Q: The surface this minibinder covers on the transcription antitermination protein NusB from Acetobacterium is mostly helical, with exposed phenylalanines among polar and charged residues.

The target sequence is: MSRKKEREYALKGIFQLDFHPEPGDFTESIAFFLEDNELDLKYGKTLIDNTEAHLAEIDSILDDYLKVTWKIDRIPKVEKSVLRLAICELKYMDEKVPFEVVINEAIELTKKFGDEDGKNYVNGILNKIVKDELNECP

The 70-residue starting binder is: SRKDFRKAYSEAMELASEAKKAGIKESELKALFKKIKKIAFSYIDNKGSADMLFEVLKKRVYKRIFVDNQ

Here is the predicted structure of the unmutated complex.
């Protein structure tokens, strides 16, 4: 299972966080979607678990970059989920993926699943986060 | 909005419960999933979000009908 496919899996899991009333049922739902290739989804499952575990911190970071009076709940759900996944991959994974890879993969997810304008929005936010939170130059 | 996603989810799961009681077979899933798609798009204007909600609902509805037993 490719890392690209594992990020797509993770995106669909993370997408459900806002309307799932109890996170515990979330883990059970993920287990249902595992197939014979369970070991191939380890990275994707870790992305989902770490995003859930750090969700308040991740959303706080997003709020800082959405401060032009927009609430995090007003951004499209797919783009919001991509941003959560990317921040998790940047800050809350034991394995450190280069930030250029994280940003590029987030843009690709947005192109595939989000709105036409969403990739520019995701790109702008993630580059600013990388510059400010990780002290890196995109 | 978050409220619209929850309404779509609740409506879809209600259909899943009704279909389960009726003894729906896998051969009838296409018709059911067409209804689930209409639910997602009736509540969610954003095409990308509605498409993804539909994919999520399909898996959860299938689980409710054929996997959850008790």
């Amino acid at each position: 299972m490719s890392r690209k496919k594992e990020r797509e899996y993770a995106l669909k899991g993370i997408f459900q966080l806002d309307f799932h009333p109890e996170p515990g049922d979330f883990t059970e739902s993920i287990a249902f979607f595992l197939e014979d290739n369970e070991l191939d989804l380890k990275y994707g499952k870790t992305l989902i678990d770490n995003t859930e575990a750090h969700l308040a911190e991740i959303d706080s970071i997003l709020d800082d970059y959405l401060k032009v009076t927009w609430k995090i709940d007003r951004i499209p759900k797919v783009e919001k989920s991509v941003l959560r996944l990317a921040i998790c991959e940047l800050k809350y994974m034991d394995e450190k993926v280069p930030f250029e890879v994280v940003i590029n993969e987030a843009i690709e997810l947005t192109k595939k699943f989000g709105d036409e304008d969403g990739k520019n929005y995701v790109n702008g936010i993630l580059n600013k986060i990388v510059k400010d939170e990780l002290n890196e130059c995109p | 909005s978050r409220k619209d996603f929850r309404k779509a989810y609740s409506e879809a799961m209600e259909l899943a419960s009704e279909a389960k009681k009726a003894g729906i077979k896998e051969s009838e899933l296409k018709a059911l999933f067409k209804k689930i798609k209409k639910i997602a798009f009736s509540y969610i204007d954003n095409k990308g979000s509605a498409d993804m909600l539909f994919e999520v609902l399909k898996k959860r509805v299938y689980k409710r009908i054929f996997v959850d037993n008790q």

How do they meet?

A: Binder helix 1 lies against target F15, D18, F19 and K77, while helix 3 stretches from target V78 and F113 past F15 to F32 and F33. All structures and outcomes here are computed predictions, untested by experiment.

Q: Each step is compared with the current lead, initially the starting binder. Binder L53 rests against target F15 and F19. What does the swap L53I do?

A: It is predicted to be severely damaging. No reliable bound arrangement emerges, so contacts cannot explain it. Isoleucine branches next to the backbone and may fit this helical position poorly.

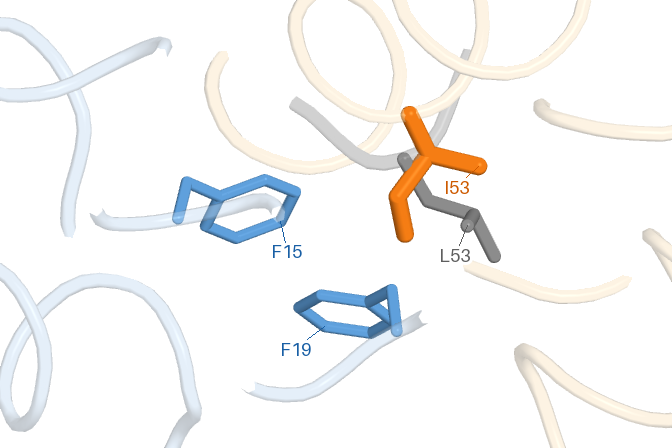
Binder L53I beside target F15 and F19, with the old side chain gray, the new one orange and target residues blue. Each close-up shows one of several predicted models, with close polar atoms joined by dashes; the text counts only contacts that most of the models share.

Q: And L53F, facing those same two rings?

A: It comes out behind in the prediction. Phenylalanine still touches both, but binder R60 loses its hydrogen bond to target H20. The bulkier ring may disturb the surrounding fit.

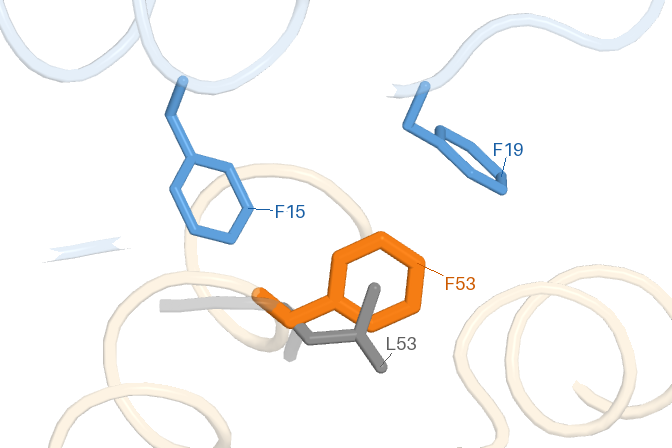
Binder L53F beside target F15 and F19.

Q: Binder K63 has no steady partner here. What about K63N?

A: It is predicted to be tolerated, leaving the current lead in place. Asparagine only grazes target F33, so probably little is gained or lost.

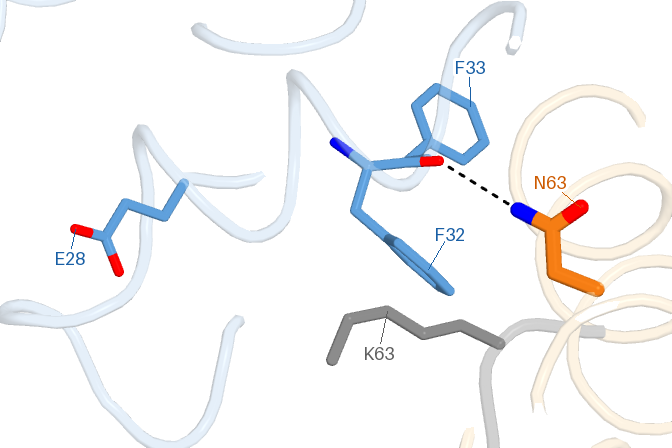
Binder K63N near target E28, F32 and F33.

Q: Binder R60 hydrogen-bonds to target Q16, H20 and S29. How does R60H fare?

A: The modelled interface improves, and this becomes the current lead. Histidine keeps the bonds to Q16 and S29 and settles against S29, while binder K59 gains a salt bridge to target D36. A shorter side chain may let this stretch of helix seat better.

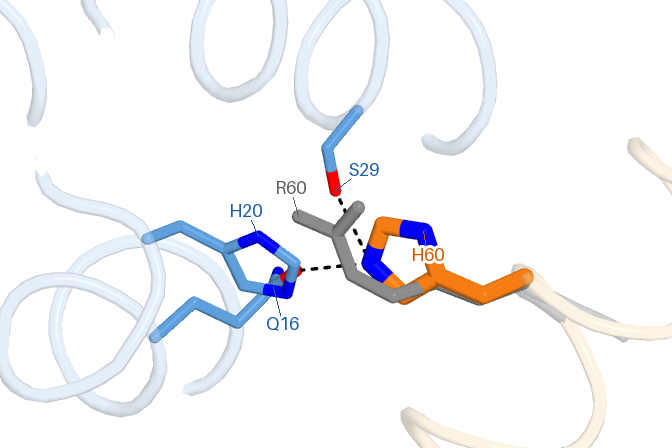
Binder R60H with target Q16, H20 and S29.

Q: Binder S49 hydrogen-bonds to the backbone of target K77. What happens with S49F?

A: This is expected to be a far weaker binder, with no dependable placement on the target. Phenylalanine cannot make serine's hydrogen bond and is probably too large so near the target backbone.

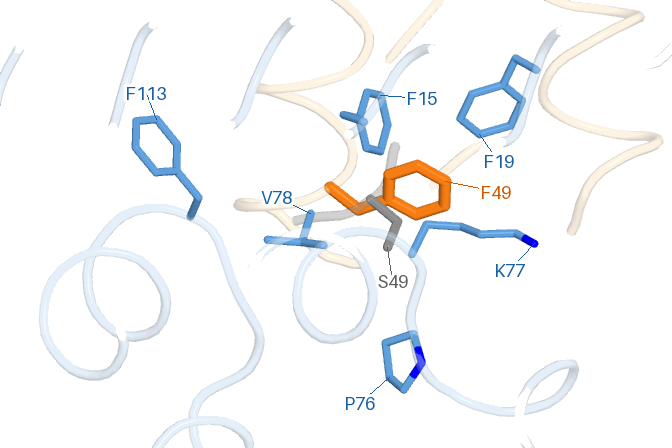
Binder S49F among target F15, P76, K77 and V78.

Q: Binder V56 leans on target Q16. What follows from V56A?

A: The swap is predicted to diminish binding. Alanine still reaches Q16, but the links from binder K59 to target D36 and binder H60 to target S29 disappear. Valine's extra bulk may help position those neighbours.

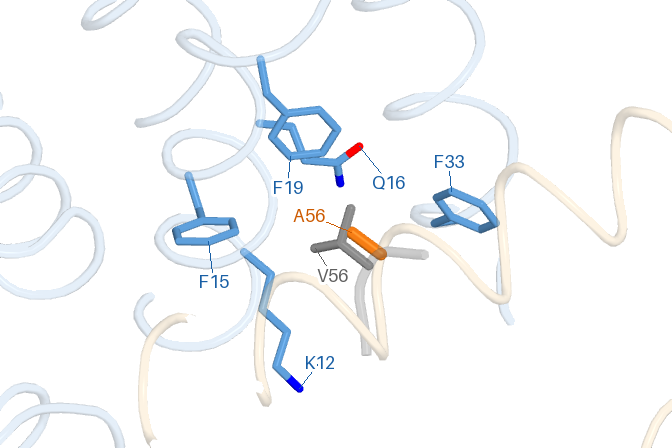
Binder V56A near target K12, F15 and Q16.

Q: In the current lead, binder K63 forms a salt bridge with target E28 and touches target F32. What about K63E?

A: The modelled interface deteriorates. The binder shifts, glutamate merely brushes target S29, and binder S49 and H60 lose hydrogen bonds. Repulsion from E28 is a plausible cause, since neutral asparagine is tolerated in the starting binder.

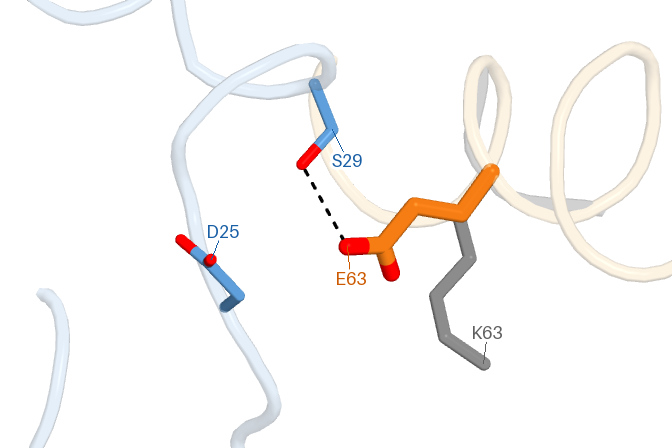
Binder K63E near target D25 and S29, with the old binder overlaid on the new pose.

Q: Back at binder S49 and its bond to the target K77 backbone, what does S49D do?

A: It is predicted to boost binding greatly and joins R60H in the current lead. Aspartate hydrogen-bonds to the backbone of both target K77 and V78 and nestles against P76 and K77. Its compact carboxylate probably suits the backbone NH groups there well enough to outweigh the like charge of nearby target E79.

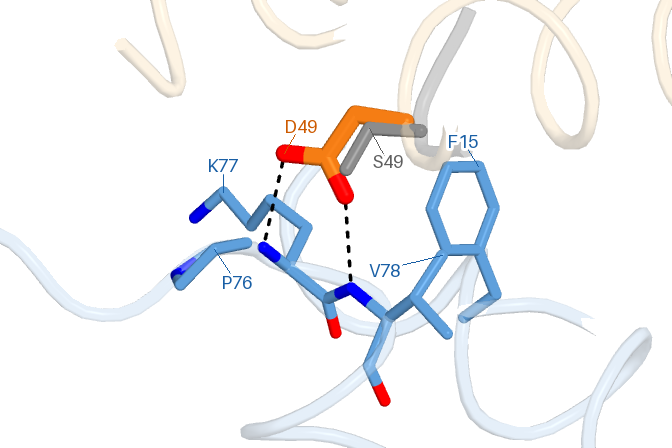
Binder S49D with target F15, P76, K77 and V78.

Q: The next step combines R2D, K59I and H60R. Binder R2 touches target D18 and bonds to its backbone; binder K59 and H60 now lie against target F32 and F33, with H60 also bonded to Q16. What results?

A: The combination comes out ahead in the prediction, and all three swaps carry forward, restoring arginine at 60. Binder D2 forms a salt bridge with target K77, though it sits near the like-charged D18. Binder I59 fits against target F26, S29, I30 and F33, while R60 bonds to target Q16 and lies along H20 and F26. Covering that largely nonpolar patch with isoleucine may help, but no swap can be credited separately.

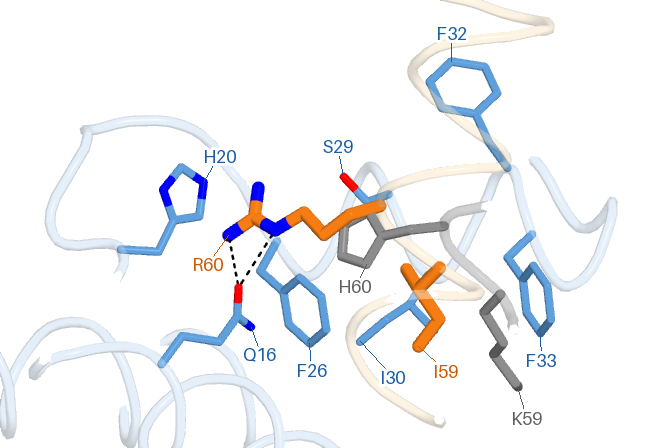
Binder H60R and K59I among target Q16, H20, F26, S29, I30 and F33.

Q: Binder L53 still meets target F15 and F19. What about L53G?

A: The variant is expected to be a weaker binder. Glycine scarcely reaches F15 and leaves F19, probably sacrificing both nonpolar contact and helix stability.

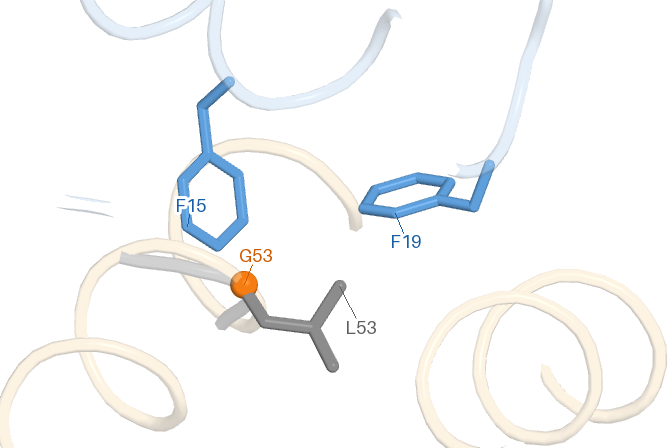
Binder L53G beside target F15 and F19.

Q: Take R6L, L53Q and V56L together. Binder R6 touches target F19 and bonds to the D18 backbone, L53 contacts target F15 and F19, and V56 contacts target K12 and Q16. How does that go?

A: The set is predicted to be damaging. Binder L6 keeps F19 but drops the backbone bond, Q53 keeps only F19, and L56 meets target K12, F15 and F26. A polar amide beside the aromatic rings may be costly, though the other swaps could contribute.

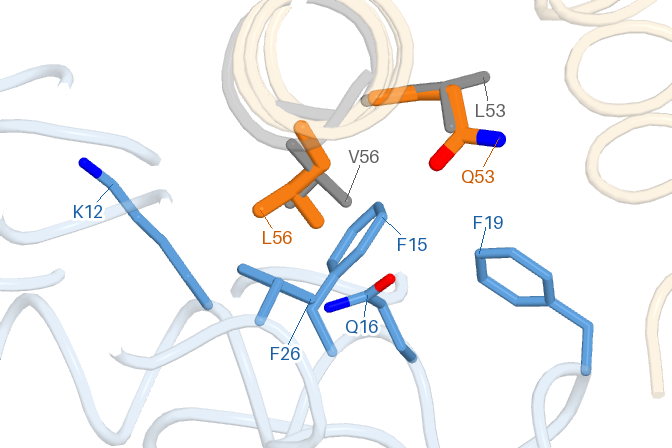
Binder V56L and L53Q with target K12, F15, Q16, F19 and F26.

Q: What about F5R, E26I and R60F? Binder F5 lies against target F15, F19 and K77, E26 is near target E35, and R60 bonds to target Q16.

A: The prediction is about level, so the current lead stays. Binder R5 keeps those neighbours, adding a salt bridge to target D18 and a bond to the F15 backbone, but brings positive charge near K77, whose bridge to binder D2 is lost. Binder I26 skims E35, and F60 rests on target Q16, H20 and F26. Gains and losses may cancel.

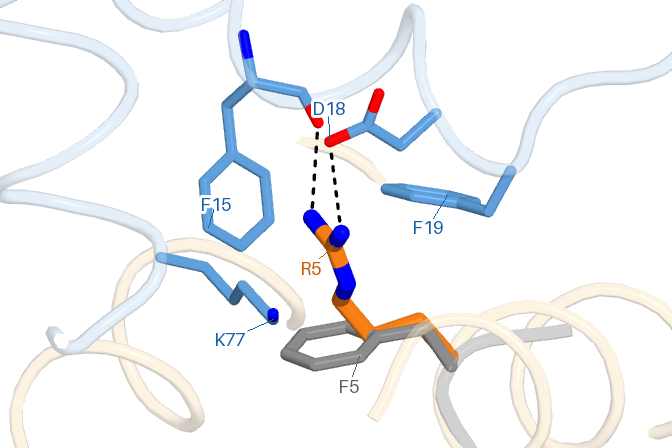
Binder F5R with target F15, D18, F19 and K77.

Q: Next come D2N, Y62F and K63R. Binder D2 pairs with target K77, Y62 touches target F32 and F33 and bonds to E35, and K63 touches target S29. Any difference?

A: Predicted binding hardly moves. Binder N2 hydrogen-bonds to K77, F62 keeps both rings without the E35 bond, and R63 forms salt bridges with target D25 and E28. Those bridges may be too exposed to water to add much.

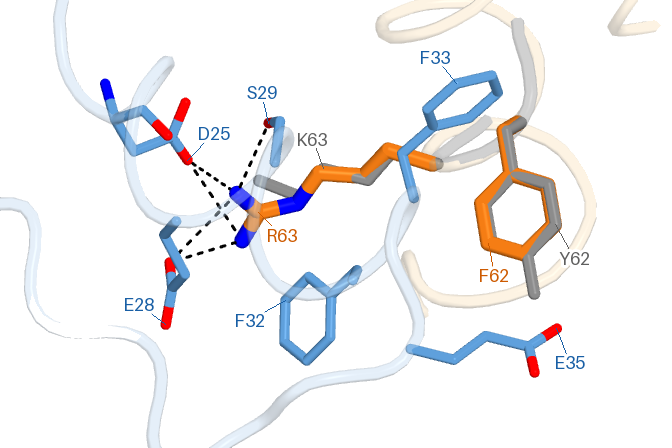
Binder K63R and Y62F near target D25, E28, F32, F33 and E35.

Q: And D2N alone, replacing the aspartate near target D18 and K77?

A: It is predicted to be tolerated, without a gain. Asparagine touches D18 and hydrogen-bonds to K77, so relief from repulsion may offset the lost salt bridge.

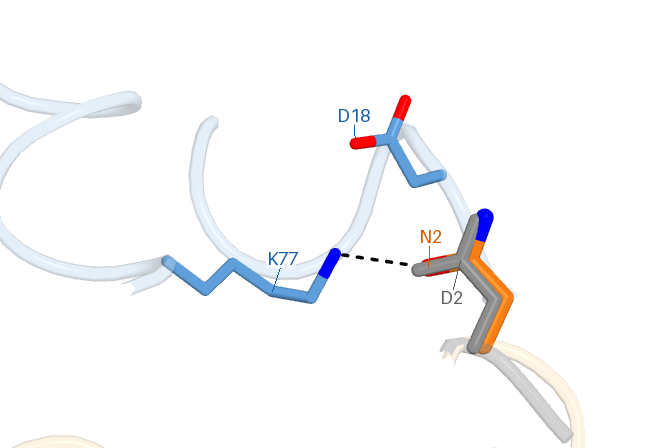
Binder D2N with target D18 and K77.

Q: Binder D4 and A40 make no lasting target contact, while K63 meets target S29. What do D4E, A40V and K63Y do?

A: The modelled interface holds steady. Binder E4 and V40 remain without partners, and Y63 bonds to target E28 and lies against S29 and F32. The added contacts bring no evident benefit.

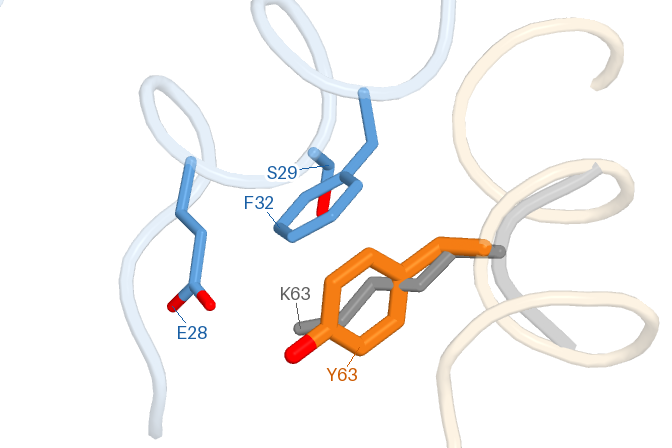
Binder K63Y with target E28, S29 and F32.

Q: Binder Y9 contacts target F19 and hydrogen-bonds to target H20. What about Y9L?

A: It is expected to bind about equally well. Leucine retains only a contact with H20, while binder R60 gains a bond to the target E22 backbone. The tyrosine's hydrogen bond seems dispensable.

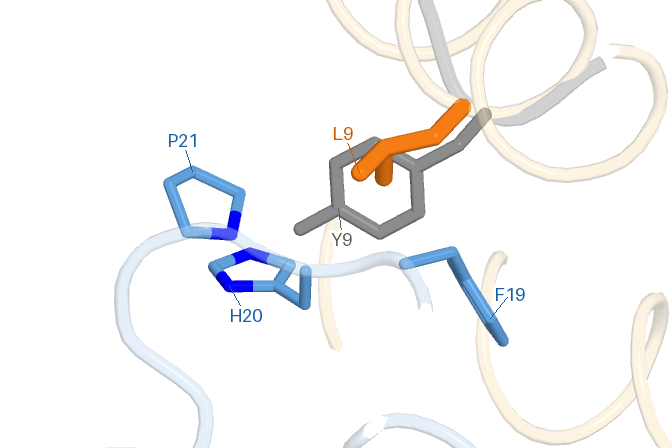
Binder Y9L near target F19, H20 and P21.

Q: Suppose F5Y, Y9K and K63Y come together, where binder F5 meets target F15, F19 and K77, Y9 meets target F19 and H20, and K63 meets target S29?

A: They come out even in the prediction and are not kept. Binder Y5 holds the same partners, K9 bonds to H20 and the F19 backbone, and Y63 again engages target E28, S29 and F32. These positions appear to accept varied side chains.

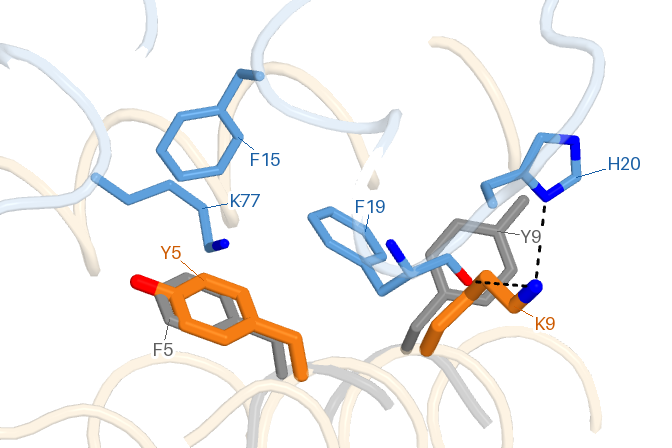
Binder F5Y and Y9K with target F15, F19, H20 and K77.

Q: Binder D49 bonds to the backbone of target K77 and V78. What does D49K do?

A: It is predicted to diminish binding sharply. Lysine touches V78, forms a salt bridge with target D115 and bonds backbone to backbone with target F113, but aspartate's hydrogen bonds are gone. Its side chain cannot accept such bonds, which probably matters more than pairing with a nearby acid.

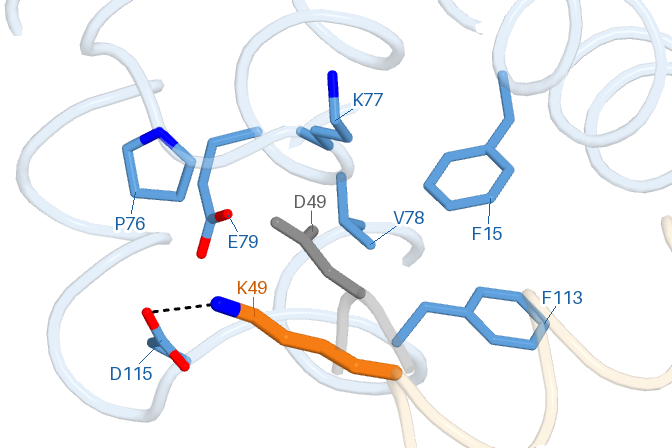
Binder D49K among target K77, V78, E79, F113 and D115.

Q: And L53D, where the binder's leucine sits against target F15 and F19?

A: It falls far behind in the prediction. Aspartate keeps only F15, and binder Y9 loses its bond to target H20. Burying a charge against aromatic rings is probably expensive.

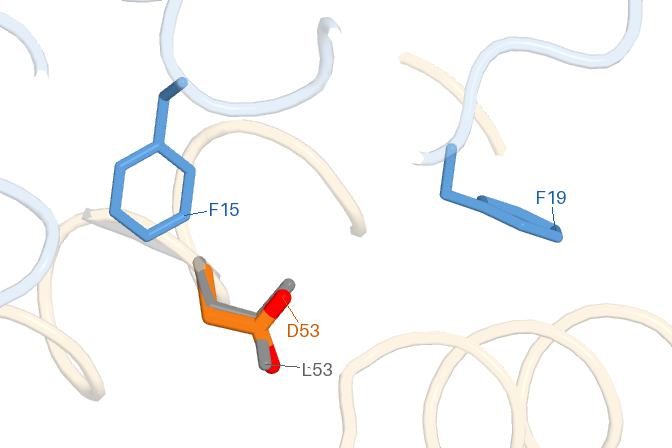
Binder L53D beside target F15 and F19.

Q: Which design ranks highest overall?

A: The one carrying R2D, S49D and K59I, with position 60 back at arginine. It is expected to be a far stronger binder than the start, and its interface is modelled with confidence.

Its sequence is: SDKDFRKAYSEAMELASEAKKAGIKESELKALFKKIKKIAFSYIDNKGDADMLFEVLKIRVYKRIFVDNQ

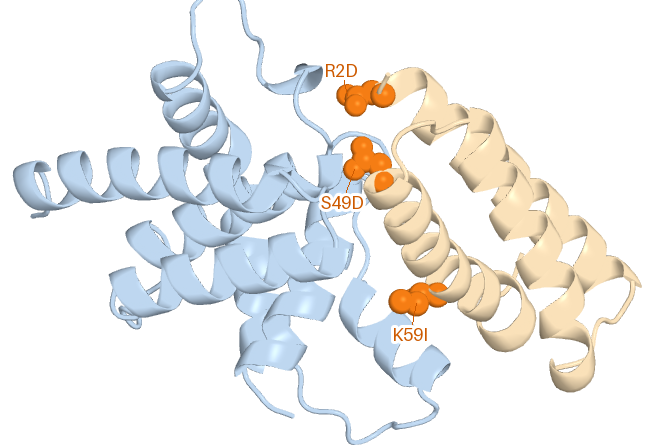
The whole final complex, with the target pale blue, the binder pale orange and side chains that differ from the start as orange spheres.

Q: So what does this target want from a binder?

A: The predictions favor a compact hydrogen-bond acceptor at binder position 49, with aspartate the best tried against the backbone of target K77 and V78. They favor leucine at 53 against target F15 and F19, and valine over alanine at 56. Binder M52 also sits among target L11, F15, V78 and F113, but is never varied. Isoleucine at 59, facing target F26, I30 and F33, is favored only as part of a combination. Histidine and arginine at 60 each bond to target Q16 in a leading design, while binder positions 2, 5, 9, 62 and 63 allow some variety.

The predictions argue against phenylalanine or lysine at 49, glutamate at 63 near the target's acidic residues, and every replacement tried at 53, especially isoleucine and aspartate. At that aromatic patch, shape appears to matter along with nonpolar character.